# Side-chain swaps in a minibinder against YmaF

The target is YmaF from Sporomusaceae: MSEEQERKPGHEDNEGRRGVHVHGYNTLTEVADEHQHVIMGVSAPARLAEGSHIHRVRGRTSFHVDHWHWYDVLSGPAVAMPGGQHIHYFAGETSFDDNHTHDYSGVLGLSPDVMDDDCDDDKYYMMKPKYPKRD

The starting minibinder is: DLEEIFEEMFKKFKKQFPGFEEIEERGLNNFTEEQYEQLNEAFFDVFEKQYKHYKDKYGMDYQTFFSKFILYFLRKLLG

In silico complex, binder last:
């Protein structure tokens, strides 16, 4: 019998879908040095930003022409879409590797939960709970 | 079949992402920046390796493979 589940998220943490969500992304960098890389992945969880929320988009580009680059940016605010769904835009410049960088831009696509329209969309824009974790 | 491939890829992701058990118990509610970094690293590693393996067998380009897998991945990750 585990009565000491005060830190066990078990049943109460189902609220996480409302306060924490992520988006997928997939885009190509701009051409530089006569090639491109793919930028793909899953965004970081939402963070509050004045009037909305944003996501960090970071990772490694695809490996191409014997190298890759790092990317690390914050997205713009949520942009409302039909059906209570939303997207974000992001843009930046990769790390300098192999004597060049690439500019990039893309869209954080619909979340499967947002596409299902299961959640209150206002709650997706406010991800930071009163306490950021159960610690 | 493509879903079987994606299922195998997701299994490999789970083995490489040390925070997966926490996601199963709590969802992404308290997902930290460190856990995000680890998730992204595991995702990339699995995807890149499996794309190279399967592209030769099925002739699928990178973007098509990614677009299909990311939808599968998000559904599996978010439950």
């Amino acid at each position: 019998m585990s009565e000491e589940q005060e830190r066990k998220p078990g049943h109460e943490d189902n609220e996480g879908r409302r306060g924490v969500h992520v988006h997928g992304y997939n885009t190509l960098t701009e051409v530089a040095d006569e090639h491109q890389h793919v930028i793909m992945g899953v965004s970081a969880p939402a963070r509050l930003a004045e009037g909305s929320h944003i996501h960090r988009v970071r990772g490694r580009t695809s490996f191409h022409v014997d190298h890759w680059h790092w990317y690390d940016v914050l997205s713009g605010p949520a942009v409302a879409m039909p059906g209570g769904q939303h997207i974000h835009y992001f843009a930046g410049e990769t790390s300098f590797d192999d004597n060049h960088t690439h500019d990039y831009s893309g869209v954080l696509g619909l979340s499967p939960d947002v596409m299902d329209d299961d959640c209150d969309d206002d709650k997706y824009y406010m991800m930071k709970p009163k306490y950021p974790k159960r610690d | 079949d493509l879903e079987e491939i994606f299922e195998e890829m997701f299994k490999k992701f789970k083995k490489q992402f040390p925070g997966f058990e926490e996601i199963e118990e709590r969802g992404l509610n308290n997902f930290t920046e460190e856990q995000y970094e680890q998730l992204n690293e595991a995702f990339f590693d699995v995807f890149e390796k499996q794309y190279k393996h399967y592209k030769d067998k099925y002739g699928m380009d990178y973007q098509t493979f990614f677009s299909k897998f990311i939808l599968y991945f998000l559904r599996k990750l978010l439950g």

All structures and binding effects described here are computed; none has been measured.

## Serine in place of Asp1

With serine in place of the binder's Asp1, the variant ranks worse than the starting design. The aspartate has no lasting contact with the target, and the variant cannot be placed reliably, so the contacts offer no explanation. The starting design remains the incumbent.

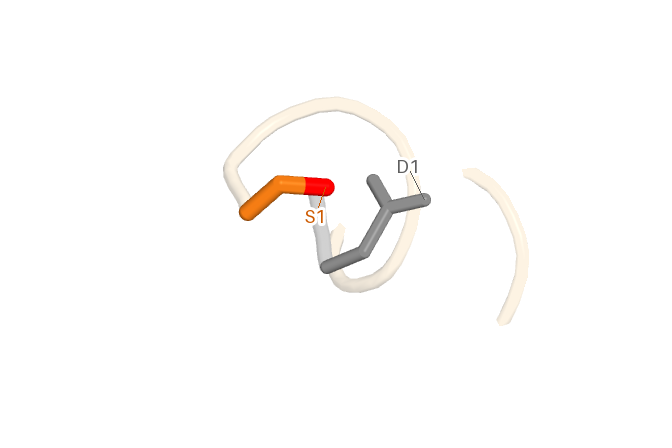
Serine in place of Asp1, with no target residue near enough to draw; close-ups show old side chains in gray, new ones in orange and target residues in blue. Dashes in these pictures mark polar contacts in a single prediction; the description keeps to bonds found in a majority of the models.

## Arginine in place of Glu48, histidine in place of Arg75

Arginine in place of Glu48, together with histidine in place of Arg75, is computed to be unfavorable. In the incumbent, Glu48 grazes the target's Phe63 and Arg75 has no steady partner. The variant finds no dependable binding position. A positive charge near the target's Arg60 may be unwelcome, but the two swaps cannot be separated, and both are dropped.

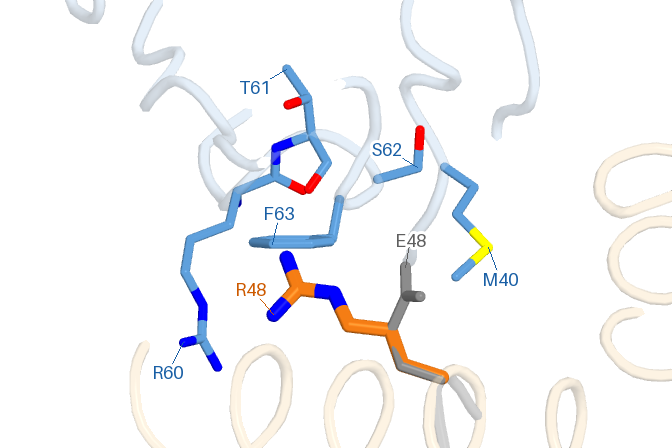
Arginine in place of Glu48, overlaid on the earlier pose, near the target's Arg60, Ser62 and Phe63.

## Arginine in place of Glu33, valine in place of Arg75

Predicted binding is weaker with arginine in place of Glu33 and valine in place of Arg75. Glu33, on the binder's third helix, forms salt bridges with the target's Arg47 and Arg56, while Arg75 holds no contact. The variant's placement is uncertain. Reversing the charge plausibly turns attraction into repulsion, though the valine could also contribute. The incumbent stays.

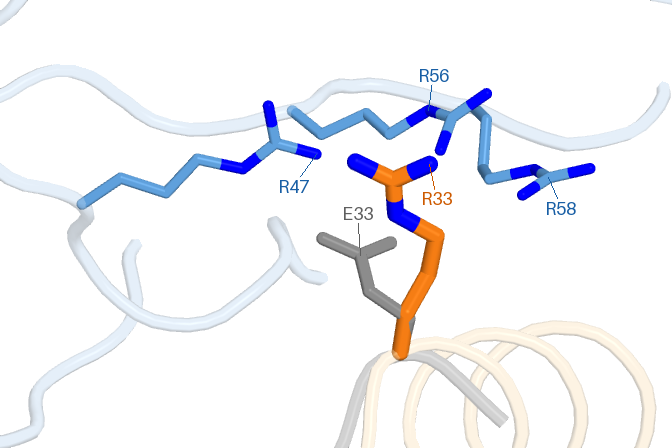
Arginine in place of Glu33, overlaid on the earlier pose, with the target's Arg47, Arg56 and Arg58.

## Aspartate in place of Thr64

Aspartate in place of Thr64 makes the design less likely to bind, by the model. This threonine on the fourth helix does not steadily touch the target, and the variant has no trustworthy pose, leaving the cause unclear. The swap is discarded.

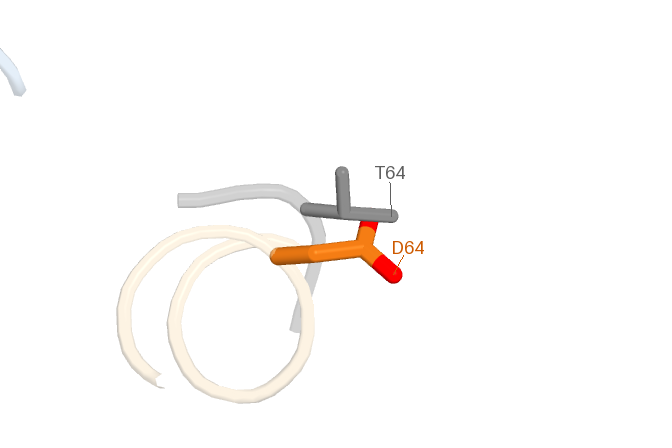
Aspartate in place of Thr64, with no target residue close enough to show.

## Glycine in place of Glu41, tryptophan in place of Phe44

The variant with glycine in place of Glu41 and tryptophan in place of Phe44 ranks worse. On the incumbent's third helix, Phe44 rests against the target's Gly59 and Arg60, and Glu41 has no regular partner. No reliable complex emerges for the variant. Tryptophan may be too bulky here, or glycine may loosen the helix. Neither is kept.

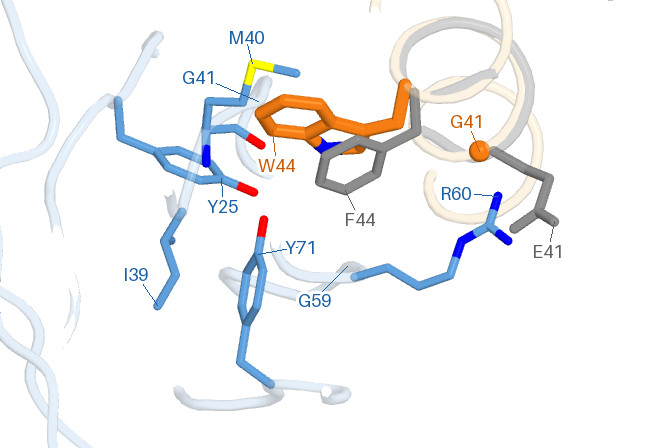
Tryptophan in place of Phe44 and glycine in place of Glu41, overlaid on the earlier pose, near the target's Met40, Gly59 and Arg60.

## Valine in place of Phe44

With valine alone in place of Phe44, the modelled interface improves greatly. Where the ring lay against the target's Gly59 and Arg60, valine packs on its Met40, and the binder shifts. The binder's Glu48 now also reaches Met40 and its Tyr62 meets the target's Asn26, while its Phe66 leaves Gly41.

A compact hydrophobic side chain probably lets the helix settle against the target's strands in a way that a large ring prevents. This variant becomes the incumbent.

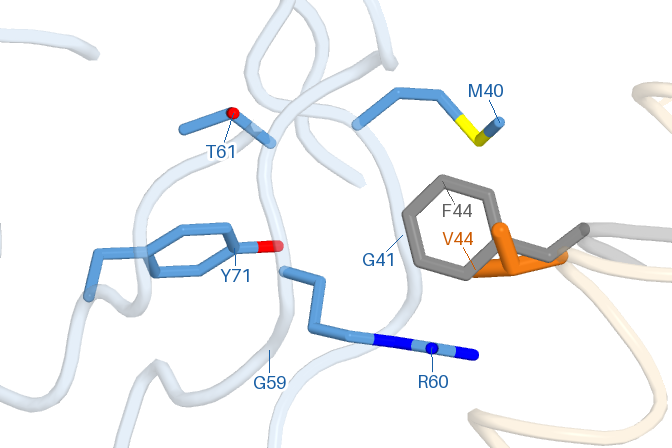
Valine in place of Phe44, beside the target's Met40, Gly59 and Arg60.

## Methionine in place of Phe66, glutamate in place of Leu74

Methionine in place of Phe66, with glutamate in place of Leu74, leaves predicted binding far weaker. Both sit on the fourth helix, where Phe66 covers the target's Gly24, Tyr25, Asn26 and Met40, and Leu74 brushes its Val22 and Leu110. The variant cannot be positioned with confidence. Flexible methionine may fill the site poorly, and glutamate brings a charge to nonpolar neighbors. The incumbent holds.

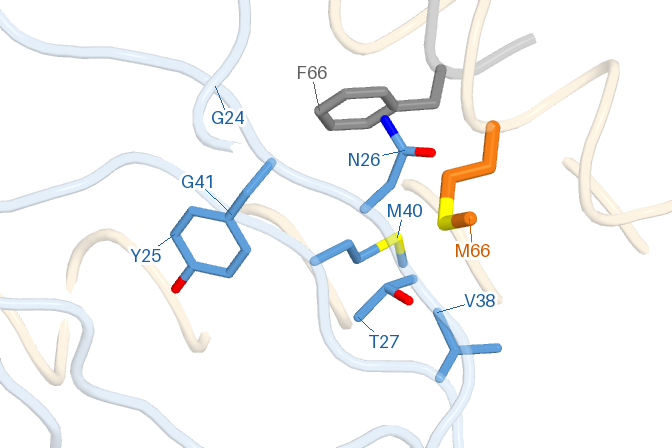
Methionine in place of Phe66, with the target's Gly24, Tyr25, Asn26 and Met40.

## Leucine in place of Asn40

Leucine in place of the binder's Asn40 is computed to be strongly unfavorable. The asparagine hydrogen-bonds to the backbone of the target's Val42 and Arg58, and without it the pose becomes unreliable. Leucine is similar in size but its side chain cannot form hydrogen bonds, so it probably leaves those backbone groups without a partner. Asn40 is retained.

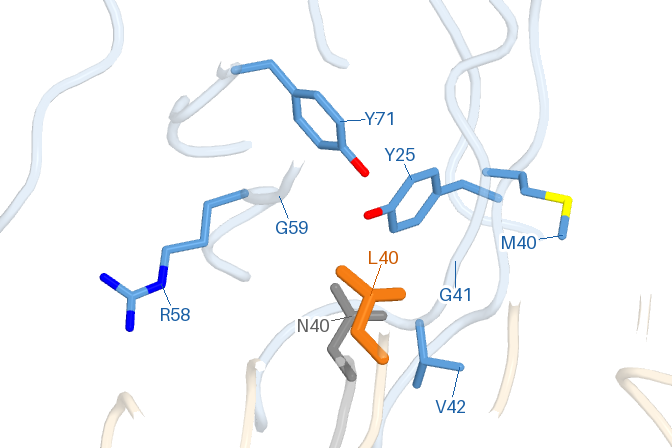
Leucine in place of Asn40, among the target's Tyr25, Val42 and Arg58.

## Serine in place of Glu33, methionine in place of Phe66

The design ranks far worse with serine in place of Glu33 and methionine in place of Phe66, and yields no credible pose. Serine cannot reproduce the salt bridge from Glu33 to the target's Arg56, and methionine removes the ring that spans its Gly24 to Asn26 and Met40. Methionine has now featured in two steep declines, but never alone, so its share is uncertain. Both swaps are set aside.

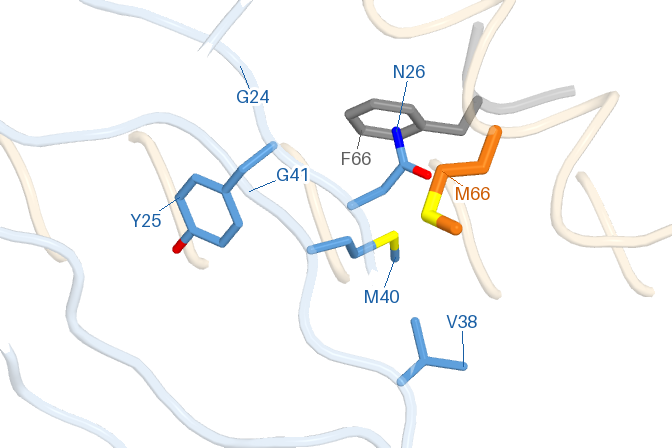
Methionine in place of Phe66, near the target's Tyr25, Asn26 and Met40.

## Leucine in place of Glu37

Leucine in place of Glu37 leaves predicted binding about the same. In the incumbent, this third-helix glutamate only skims the target's Arg58, and leucine makes similarly faint contact with Arg58 and Gly59. Little seems to depend on the position in this pose, and the incumbent keeps Glu37.

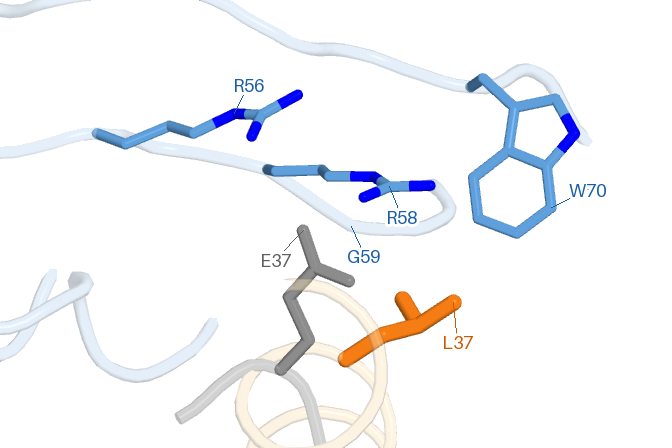
Leucine in place of Glu37, near the target's Arg56, Arg58 and Gly59.

## Aspartate in place of Glu33, asparagine in place of Leu78

Aspartate in place of Glu33, paired with asparagine in place of Leu78, is computed to be favorable. The shorter acid preserves the salt bridge to the target's Arg56. Asn78, near the binder's end, lightly touches the target's Val20, whereas leucine had no steady contact. The pose shifts, bringing the binder's Leu28 against the target's Pro45. Either swap could be responsible, and both enter the new incumbent.

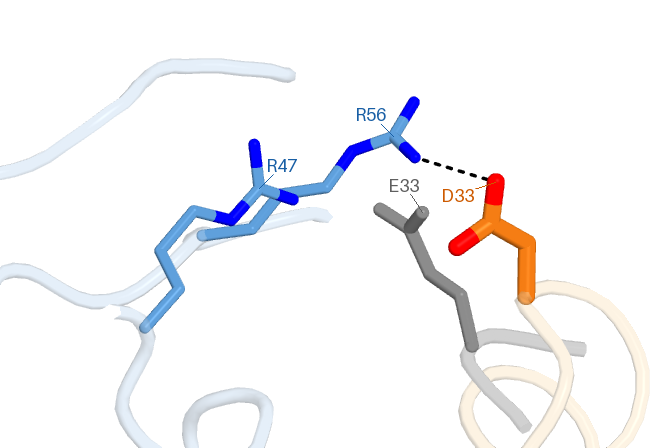
Aspartate in place of Glu33, facing the target's Arg47 and Arg56.

## Serine in place of Asp1, leucine in place of Phe66

With serine in place of Asp1 and leucine in place of Phe66, predicted binding is stronger. Position 1 stays clear of the target. Leucine keeps the packing on the target's Asn26 and Met40 but gives up Gly24 and Tyr25.

As the binder shifts, its Tyr36 packs on the target's Arg58, and its Glu48 trades Met40 for packing on Ser62 and a hydrogen bond to the backbone of Phe63. The binder's Leu28 loses Pro45, and its Phe43 loses Val42. Leucine is the likelier cause, since Ser1 alone ranked worse, although that was in a different background. Both swaps carry forward in the new incumbent.

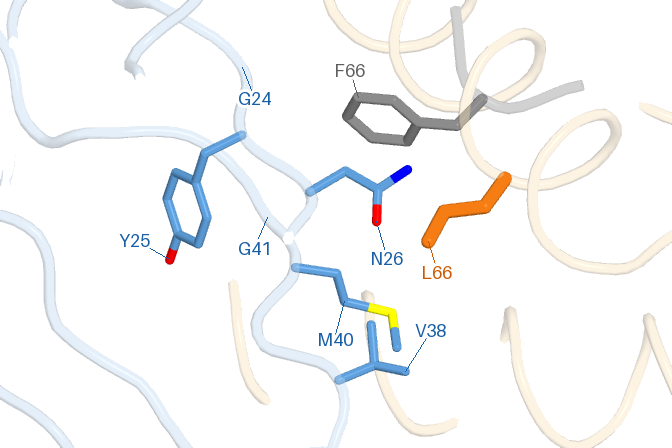
Leucine in place of Phe66, beside the target's Tyr25, Asn26 and Met40.

## Glutamine in place of Asn40

Glutamine in place of Asn40 makes the design more likely to bind, by the model. It keeps the asparagine's hydrogen bonds to the target's Tyr25 and to the backbone of Val42 and Arg58, and adds packing on Gly41. The binder's Leu28 also returns to Pro45. Unlike leucine, glutamine preserves the amide, and its extra methylene apparently fills the site more snugly. This variant takes over as incumbent.

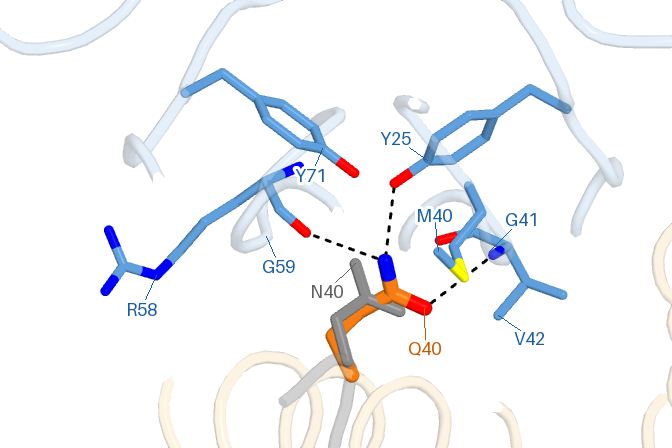
Glutamine in place of Asn40, among the target's Tyr25, Gly41, Val42 and Arg58.

## Tyrosine in place of Phe73, leucine in place of Arg75

The modelled interface deteriorates with tyrosine in place of Phe73 and leucine in place of Arg75. Tyrosine packs on the target's Val42 just as phenylalanine does, and position 75 remains out of contact. The losses lie elsewhere: the binder's Leu28 leaves Pro45 and its Gln40 leaves Gly41. The contacts do not reveal which swap causes this, and neither is adopted.

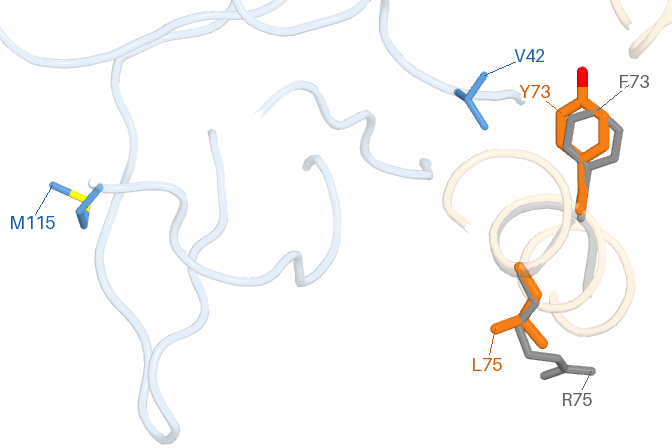
Tyrosine in place of Phe73 and leucine in place of Arg75, with the target's Val42 and Met115.

## Leucine in place of Tyr62

Leucine in place of Tyr62 ranks far worse. The tyrosine, on the fourth helix, packs on the target's Val38; leucine meets Asn26 instead, and the pose changes. The binder's Glu48 gains Met40 and its Leu66 gains Gly24 and Tyr25, but along the third helix Tyr36 loses the target's Val42, Phe43 loses Met40 and Val44 loses Arg60. The ring's reach to Val38 seems to help keep both helices seated, and the incumbent retains it.

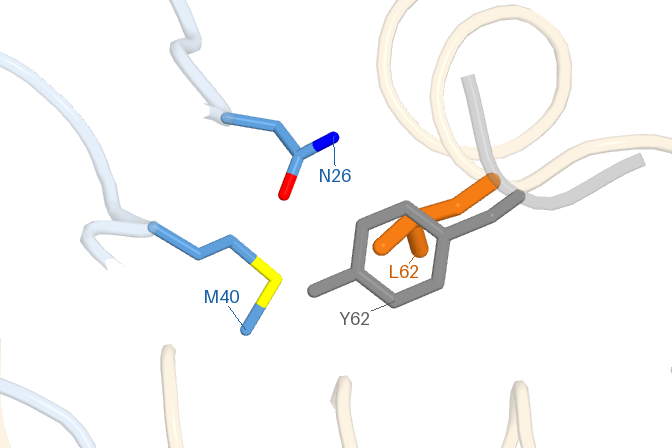
Leucine in place of Tyr62, with the earlier binder overlaid on the new pose, near the target's Asn26 and Met40.

## Histidine in place of Leu66

Predicted binding is much weaker with histidine in place of Leu66. Histidine still packs on the target's Asn26 and Met40, and adds hydrogen bonds to Asn26 and the backbone of Tyr25. However, the binder moves. Its Phe43 gains the target's Val42, but Tyr36 loses a hydrogen bond to the backbone of Arg56, and both Val44's packing and Glu48's salt bridge with Arg60 disappear. The new polar contacts may pull the binder out of a better overall fit. The incumbent is unchanged.

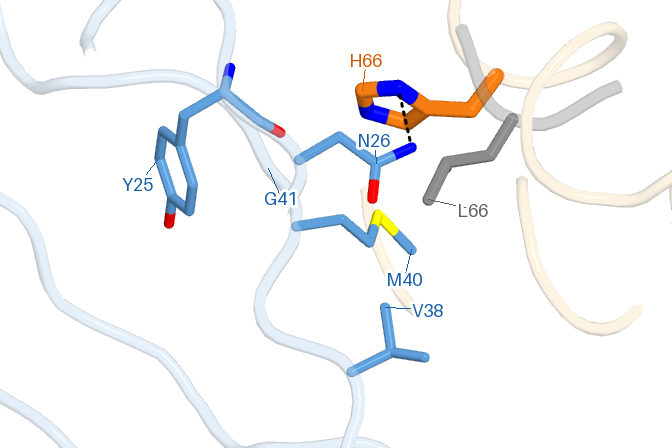
Histidine in place of Leu66, with the target's Tyr25, Asn26 and Met40.

## The resulting design

The best design is the incumbent that gained Gln40, which also carries Ser1, Asp33, Val44, Leu66 and Asn78. It ranks far better than the start, and its interface is predicted with confidence.

Its sequence is: SLEEIFEEMFKKFKKQFPGFEEIEERGLNNFTDEQYEQLQEAFVDVFEKQYKHYKDKYGMDYQTFLSKFILYFLRKLNG

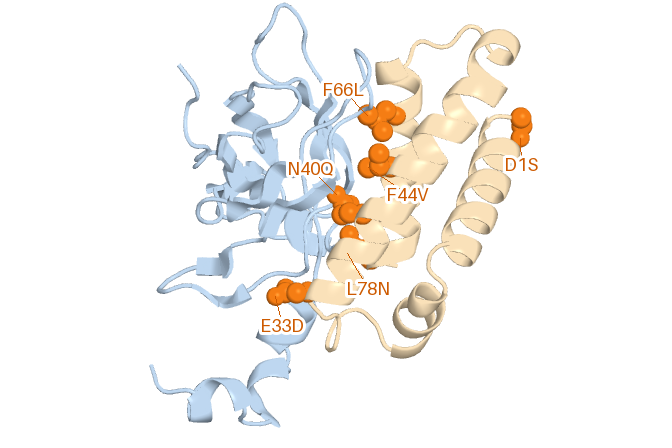
The whole final complex, with the target pale blue, the binder pale orange and side chains that differ from the start as orange spheres.

## What YmaF wants from a binder

The predictions favor two helices laid against the target's strands around Met40, Gly41 and Val42. At binder position 40 they favor an amide, preferably glutamine, that hydrogen-bonds to the target's Tyr25 and the backbone of Val42 and Arg58. Beside the target's Met40 they favor compact hydrophobic side chains: valine at 44 and, less certainly, leucine at 66. Position 62 does better with tyrosine reaching the target's Val38.

The target's arginines appear to call for acids, with the binder's Asp33 pairing with Arg47 and Arg56, and its Glu48 with Arg60. The binder's Tyr36, though never swapped, contacts the target's Val42 to Ala44, Arg56 and Arg58. Its Phe43 and Phe47 cover Met40, its Phe73, Leu74 and Leu77 cover Val42, and its Leu28 and Phe31 rest on Pro45.

The predictions argue against leucine at 40 or 62, a large ring at 44 and histidine at 66. On weaker evidence from paired swaps, they also discourage arginine at 33 or 48, serine at 33, methionine at 66 and glutamate at 74.